User: What is the target, and where is the site?

Reply: It is a winged helix-turn-helix transcriptional regulator from Ignisphaera aggregans, possibly just one domain. The site combines a helical stretch with neighbouring loops, offering hydrophobic and charged side chains.

User: Here is the target: MGVGSKRLLKLLSNVGTEFSFNDLLNISGLSSSTLRKYVKELVGMGYIVEKNGRYVISEKAKLVLEGEKLGHKIVSRDAAYLFTDEKGLPLPLVIDSVEKLYIAVRYGFVSSEIVIEHITRGYLTKWLSEVLGAHILAKHISNTKNIEEILKILEEYIGYHVQTTR

And the starting 66-residue minibinder: MSELYKKKFELIFKFAEEIKKRMDKMSEEEKIELWQYLEKLIDLVRENPEDSLDEIESIIKKILNQ

In silico complex, binder last:
Amino acid sequence: MGVGSKRLLKLLSNVGTEFSFNDLLNISGLSSSTLRKYVKELVGMGYIVEKNGRYVISEKAKLVLEGEKLGHKIVSRDAAYLFTDEKGLPLPLVIDSVEKLYIAVRYGFVSSEIVIEHITRGYLTKWLSEVLGAHILAKHISNTKNIEEILKILEEYIGYHVQTTR
Amino acid sequence: MSELYKKKFELIFKFAEEIKKRMDKMSEEEKIELWQYLEKLIDLVRENPEDSLDEIESIIKKILNQ
């Protein structure tokens, strides 16, 4: 995605969930031809969807935009999330951020079964939304019981790319 | 987030991938100690984002000698 298209994506936080081409002209200050180029790129990448001559921000864009604000947010240790074992005792893993959540899940410091249980019971998603403020992340996480999908959502949120290629 | 900061986290993630291969044979006490080392590495990156990658690599080498 080019620099101009990325800047336009960030401006979407200022126009609500549905908008027109003219709305984008007004907020961007771009020429009509330049804006058409960037809009085409955002549609092609799945960040916005064209409907009835207007545009709607996608769930993909909402997740990425929230991740730019909160993907590296750190809460105090007193507000951190604690997974519990099968007996209800806290694991000694202080999850103060989405970054540490990702590491704990990705690398097996907490089992997939515990992660799914804490999502299913609403514990992890409640912490994400109410403590971290990550409402879009919590929504996406709650819609799946697949650990690989959860990891992909977390990766996109924190802006991490798997290092198998570089 | 700065480019150097991202590079430091990528190094930590790469290290964690190597350690993951060993975790199935670790006791719970060893896993807790490993988590504490990773936590320390993350905190170091957060507190000193402009520092060189050499310091992170030095800590990783010490952990791998265990």

How do they meet?

Reply: The binder's first helix lies along target Glu99, Ile103 and Tyr107, and its second covers Leu93, Lys100 and Phe109. All structures and binding effects here are computed, with no binder made or tested. Mutations are always in the binder, and the residues they contact are the target's.

User: What does Lys6 to Arg do? The lysine has no lasting contact with the target.

Reply: The design ranks about the same, so the starting binder remains the current lead. Arginine finds no steady partner either.

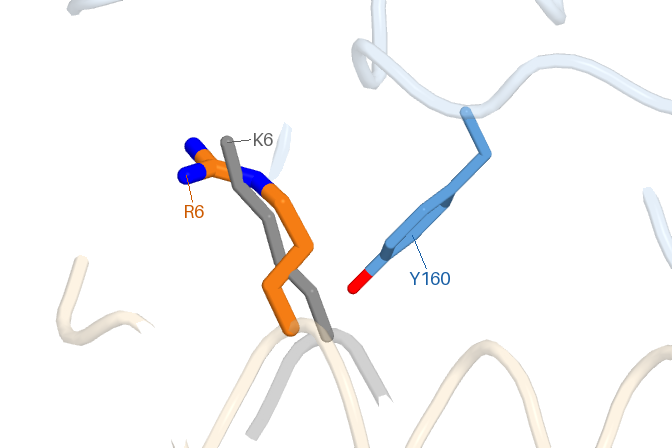
Lys6 to Arg near target Tyr160, with the old side chain gray, the new one orange and target residues blue. Each close-up shows one of several predicted models, with close polar atoms joined by dashes; only those that persist from model to model count as bonds in the text.

User: What about Lys31 to Arg with Glu39 to Gln? Lys31 grazes Phe109, and Glu39 forms a salt bridge with Lys100.

Reply: Predicted affinity is lower. Arg31 makes no steady contact, while Gln39 still rests against Lys100 but lacks the charge for a salt bridge. That loss is a plausible cause, though the mutations are not separated.

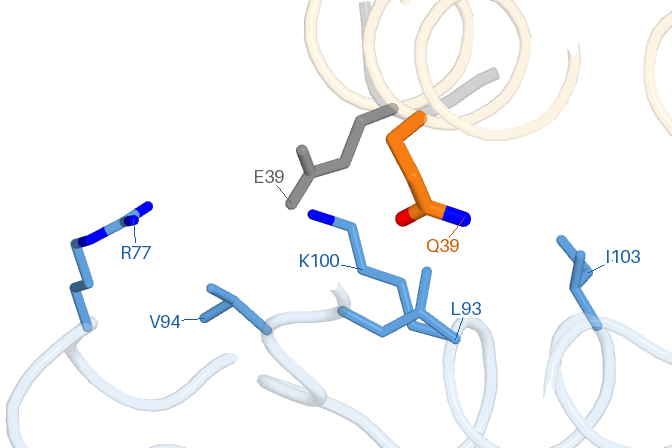
Glu39 to Gln, with target Arg77, Val94 and Lys100.

User: And Trp35 to Tyr? Tryptophan sits among Leu93, Ile95, Lys100, Ile103, Ala104 and Phe109.

Reply: It ranks worse. Tyrosine keeps only Phe109, and binder Glu39 trades its Lys100 salt bridge for a hydrogen bond to the Val94 backbone. The smaller, more polar ring probably fills this hydrophobic pocket poorly.

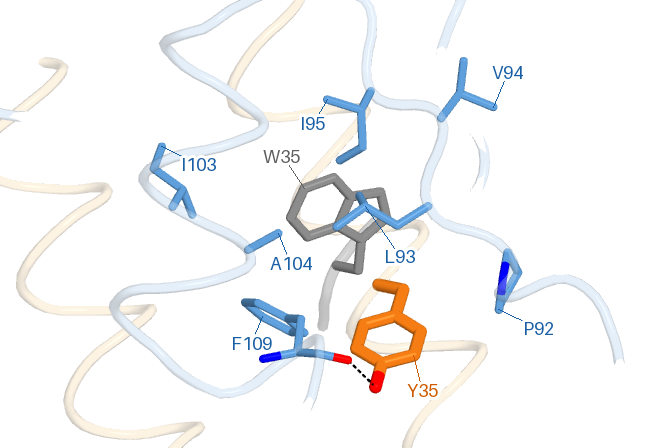
Trp35 to Tyr, with target Leu93, Ile95, Ile103 and Phe109.

User: Suppose we combine Glu17 to Lys and Ile42 to Val. Glu17 pairs with Arg106 and leans on Tyr107; Ile42 touches Lys100 and Ile103.

Reply: This design is predicted to bind worse. Lys17 holds neither partner, and the shorter valine no longer reaches Ile103, although binder Phe13 gains packing against Tyr107. Either loss could contribute.

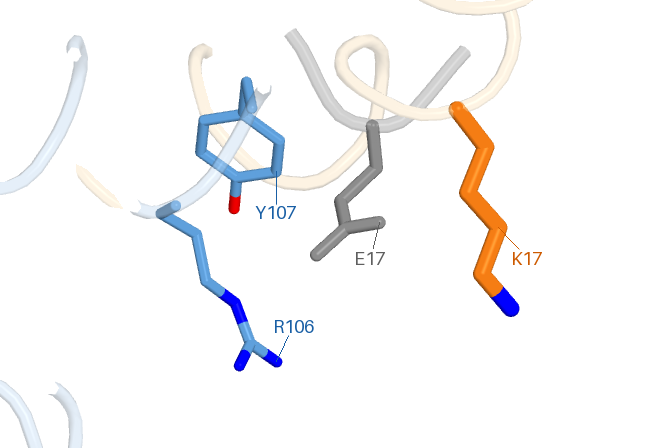
Glu17 to Lys, with target Arg106 and Tyr107.

User: How does Met1 to Pro fare? Methionine lies against His72.

Reply: It is predicted to be advantageous and becomes the current lead. Proline keeps His72, and binder Tyr5 now contacts His72 and Glu99, though binder Lys6 comes near the target's own Lys6. Proline's restricted backbone may help settle the start of the first helix.

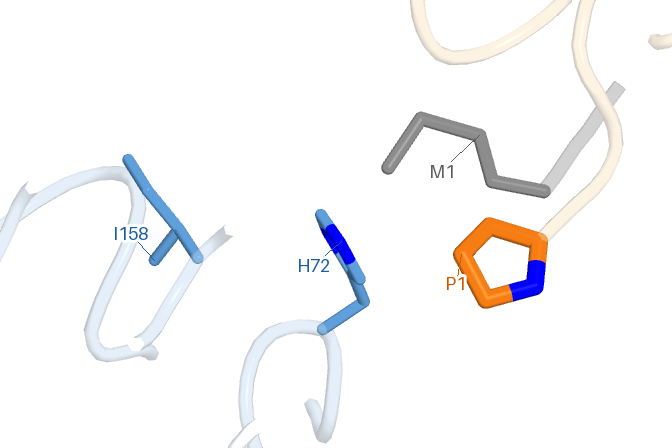
Met1 to Pro, with target His72 and Ile158.

User: What about Phe9 to Glu with Arg46 to Ile? Phe9 rests on Glu99. Arg46 forms salt bridges with Asp96 and Glu99, hydrogen-bonds to Ser97, touches Ile74 and lies near the like-charged Lys100.

Reply: Predicted affinity is far lower, and the binder sits differently. Glu9 now engages Arg106 and Tyr107, while Ile46 contacts Glu99 and Ile103. Losing arginine's polar network and placing a negative charge near Glu99 could both disfavor the earlier arrangement.

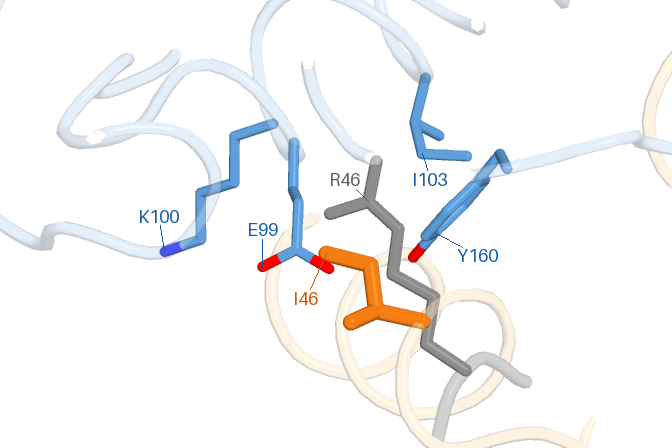
Arg46 to Ile, with the old binder overlaid on the new pose and target Glu99, Lys100 and Ile103.

User: Does Lys6 to Arg matter in the current lead, where the lysine is near target Lys6?

Reply: The ranking is essentially unchanged. Arginine has no steady contact, and binder Glu17 loses a hydrogen bond to Tyr107. Neither that bond nor the nearby like charge appears decisive.

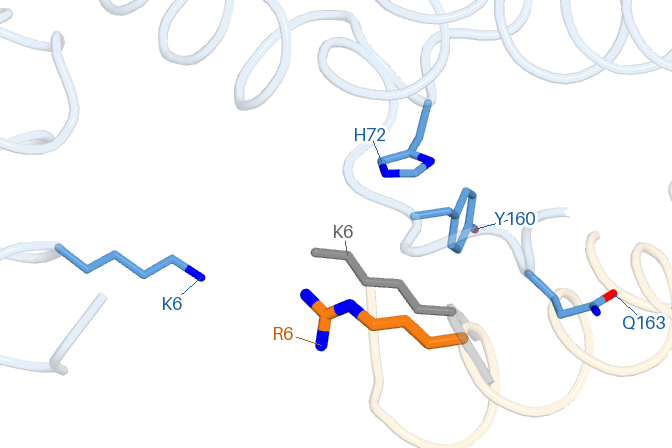
Binder Lys6 to Arg, with target Lys6, His72 and Tyr160.

User: And Ile32 to Thr, where isoleucine touches Pro92?

Reply: It is predicted to be tolerated, without displacing the current lead. Threonine, also branched, keeps Pro92, so a small polar residue seems sufficient here. Elsewhere, binder Phe13 gains Val162 and binder Tyr5 loses Glu99.

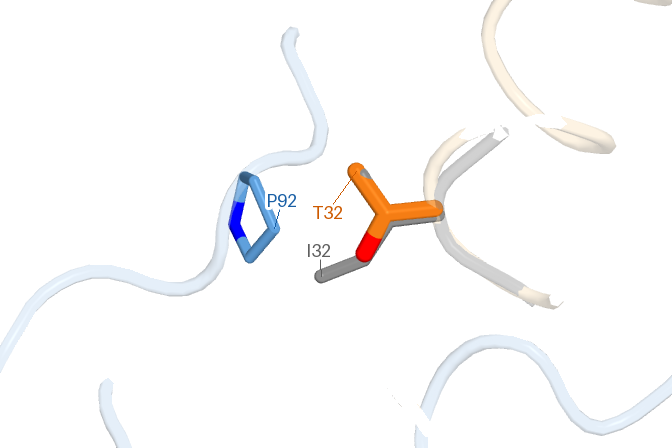
Ile32 to Thr beside target Pro92.

User: What happens with Arg46 to Phe, at the residue bonded to Asp96, Ser97 and Glu99?

Reply: The design ranks far worse. Phenylalanine merely rests against Glu99, and binder Tyr5 and Glu17 lose contacts too. A nonpolar ring probably covers this acidic patch without supplying the hydrogen bonds it needs.

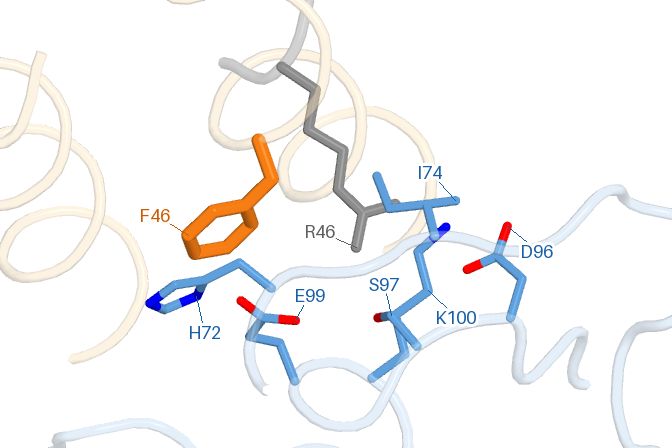
Arg46 to Phe, with target Asp96, Ser97, Glu99 and Lys100.

User: Consider Glu17 to Lys with Arg46 to His. Glu17 bonds to Arg106 and Tyr107, and Arg46 has its network around Asp96 and Glu99.

Reply: The pair is predicted to bind better and becomes the current lead. His46 hydrogen-bonds to Glu99 and fits against His72 and Ile74, while Lys17 lies on Tyr107 and Thr165. Binder Tyr5 gains a hydrogen bond to His72, and binder Ile19 and Met23 reach Phe109 and Gly108, respectively.

The salt bridges at both mutated positions are gone, so they are evidently dispensable here. Histidine may suit the patch by combining a ring with the hydrogen bonding that isoleucine and phenylalanine lack, while easing repulsion from Lys100. Still, neither mutation can take the credit alone.

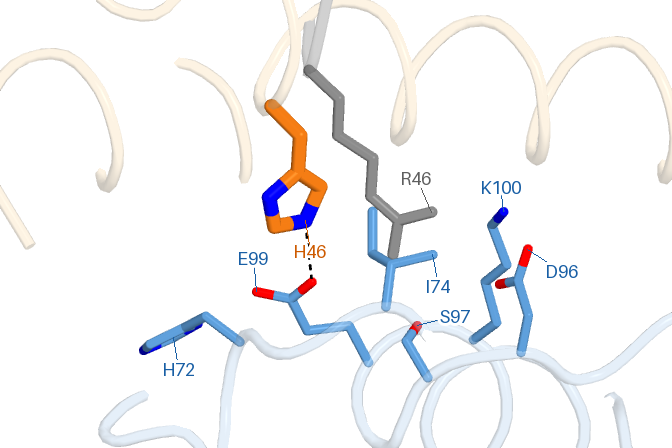
Arg46 to His, with target His72, Ile74, Glu99 and Lys100.

User: Binder Lys6 now touches Tyr160. What does Lys6 to Arg do in this setting?

Reply: It ranks level with the current lead. Arginine lets go of Tyr160, suggesting that this contact adds little.

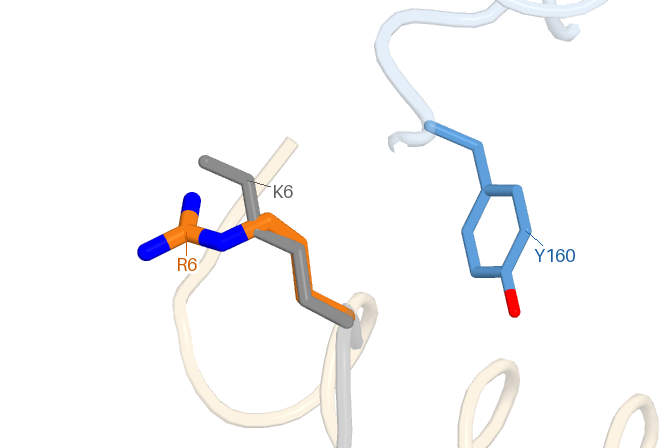
Lys6 to Arg beside target Tyr160.

User: How about Ile19 to Leu with Trp35 to Arg? Ile19 touches Phe109, and Trp35 fills the pocket between Leu93 and Ile103.

Reply: Together they are predicted to be severely damaging. Leu19 keeps Phe109, but that is also Arg35's only remaining partner, and binder Tyr5 and Lys20 lose hydrogen bonds. A charged side chain abandoning the hydrophobic pocket is the likelier cause, though it is not isolated.

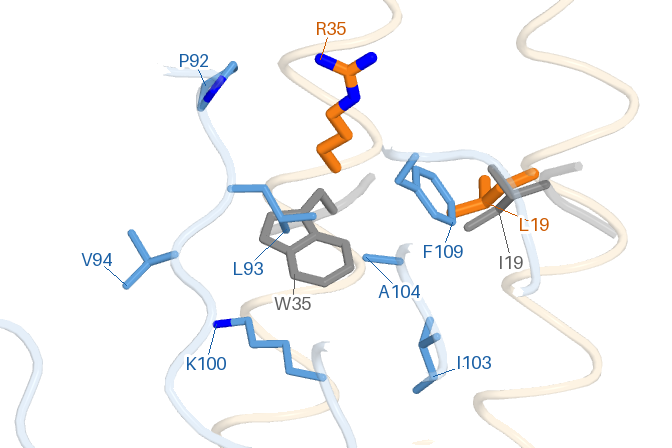
Trp35 to Arg and Ile19 to Leu, with target Leu93, Ile103 and Phe109.

User: And Phe9 to Met? The ring contacts Glu99 and Tyr160.

Reply: Predicted affinity is about the same. Methionine keeps Glu99 and loses Tyr160, so a flexible hydrophobic chain can apparently stand in for the ring.

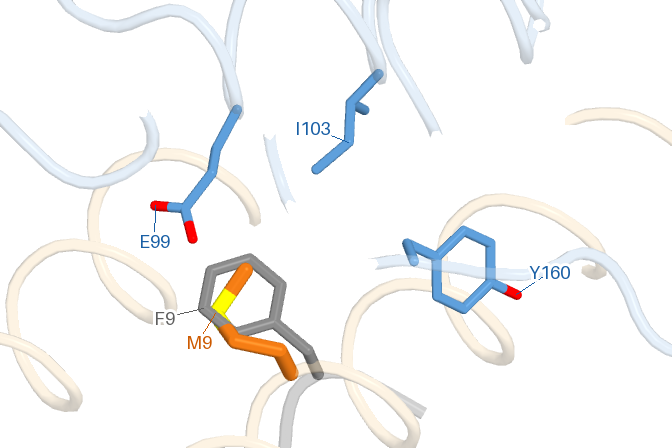
Phe9 to Met, with target Glu99, Ile103 and Tyr160.

User: What about Lys17 to Ser, where lysine lies along Tyr107 and Thr165?

Reply: This is predicted to be tolerated. Serine retains only Tyr107, so lysine's length and charge seem unnecessary. That hints that His46 contributes more to the earlier gain, without proving it.

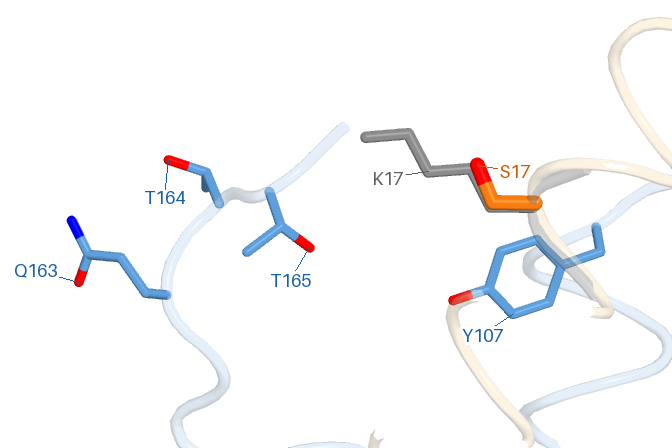
Lys17 to Ser, with target Tyr107 and Thr165.

User: Take Glu10 to Leu with Ile42 to Val. Glu10 has no steady partner; Ile42 touches Lys100 and Ile103.

Reply: The design ranks alongside the current lead, which stays. Leu10 picks up Thr164, Val42 loses Ile103, and binder His46 loses His72. The effects may cancel, or each may simply be small.

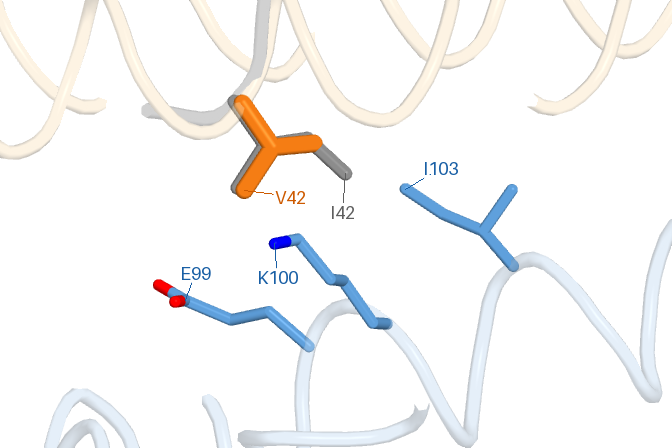
Ile42 to Val, with target Glu99, Lys100 and Ile103.

User: What does Trp35 to Phe do in the pocket lined by Leu93, Ile95, Ile103 and Phe109?

Reply: It is predicted to bind far worse. Phenylalanine keeps the pocket contacts except Lys100, but binder Ile19, Lys20 and Met23 lose interactions with Phe109, the Arg106 backbone and Gly108, respectively. The pocket contacts alone do not explain so large a drop. Tryptophan's larger ring may both fill the space and position the neighbouring helix.

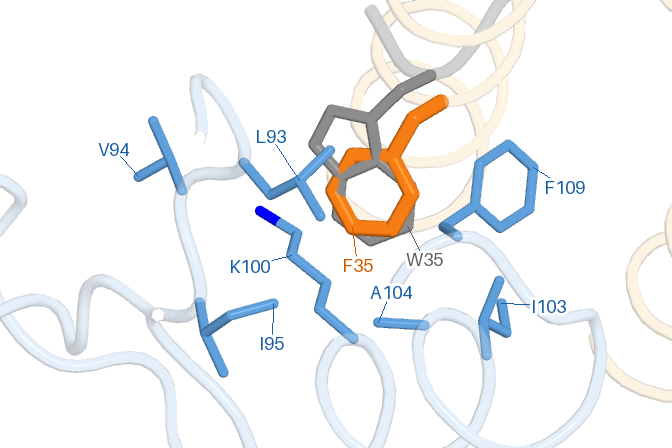
Trp35 to Phe, with target Leu93, Ile95, Lys100, Ile103 and Phe109.

User: And Phe9 to Tyr with Lys20 to Leu? Phe9 touches Glu99 and Tyr160; Lys20 lies on Tyr107 and hydrogen-bonds to the Arg106 backbone.

Reply: The pair ranks far worse. Tyr9 gains a hydrogen bond to Glu99 but loses Tyr160. Leu20 keeps Tyr107 but its side chain cannot bond to the backbone, and binder Lys17, Ile19 and Met23 also lose contacts. Lys20 may anchor this end of the helix, though Tyr9 could share the blame.

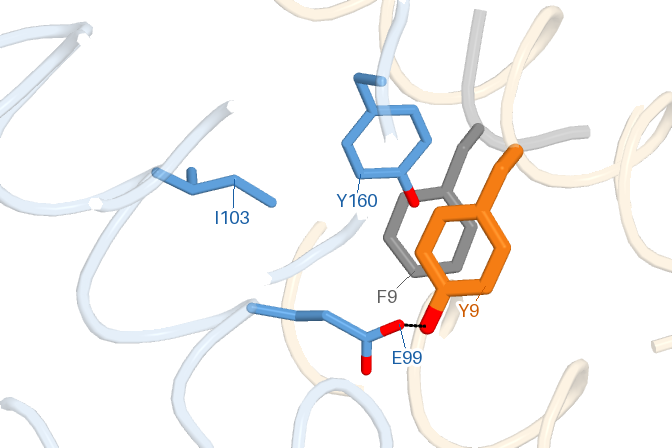
Phe9 to Tyr, with target Glu99, Ile103 and Tyr160.

User: Which design is best overall?

Reply: The one carrying Met1 to Pro, Glu17 to Lys and Arg46 to His. It ranks far better than the start and has a confidently predicted interface.

Its sequence is: PSELYKKKFELIFKFAKEIKKRMDKMSEEEKIELWQYLEKLIDLVHENPEDSLDEIESIIKKILNQ

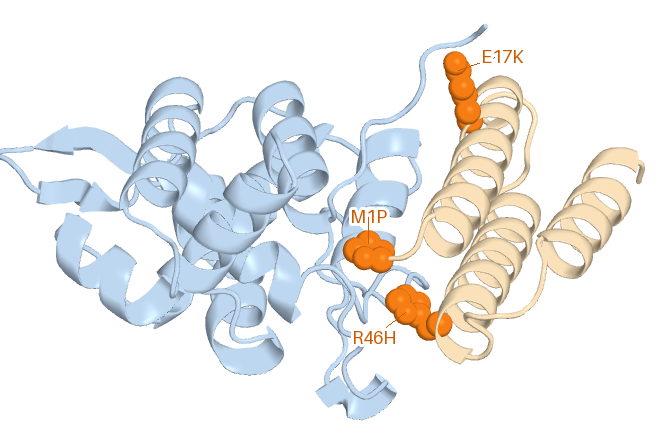
The final complex, with the target pale blue, the binder pale orange and side chains that differ from the start as orange spheres.

User: So what does this target want from a binder?

Reply: The predictions most clearly favor tryptophan at binder position 35, in the hydrophobic pocket around target Leu93, Ile95, Ile103 and Phe109. At position 46 they favor a hydrogen-bonding partner for target Glu99, with histidine in the best design. They also favor proline at position 1, beside target His72.

Paired mutations give weaker support for keeping binder Lys20 at the target's Arg106 backbone and an acidic residue at 39 near target Lys100 and Arg77. Binder Phe13 lies against target Tyr102, Ile103, Tyr107 and Tyr160, but is never varied. Position 9 accepts phenylalanine or methionine, and positions 6, 17 and 32 show some freedom.

The predictions argue against smaller rings or a charge at 35, nonpolar side chains at 46 and, less certainly, polar ones at 9.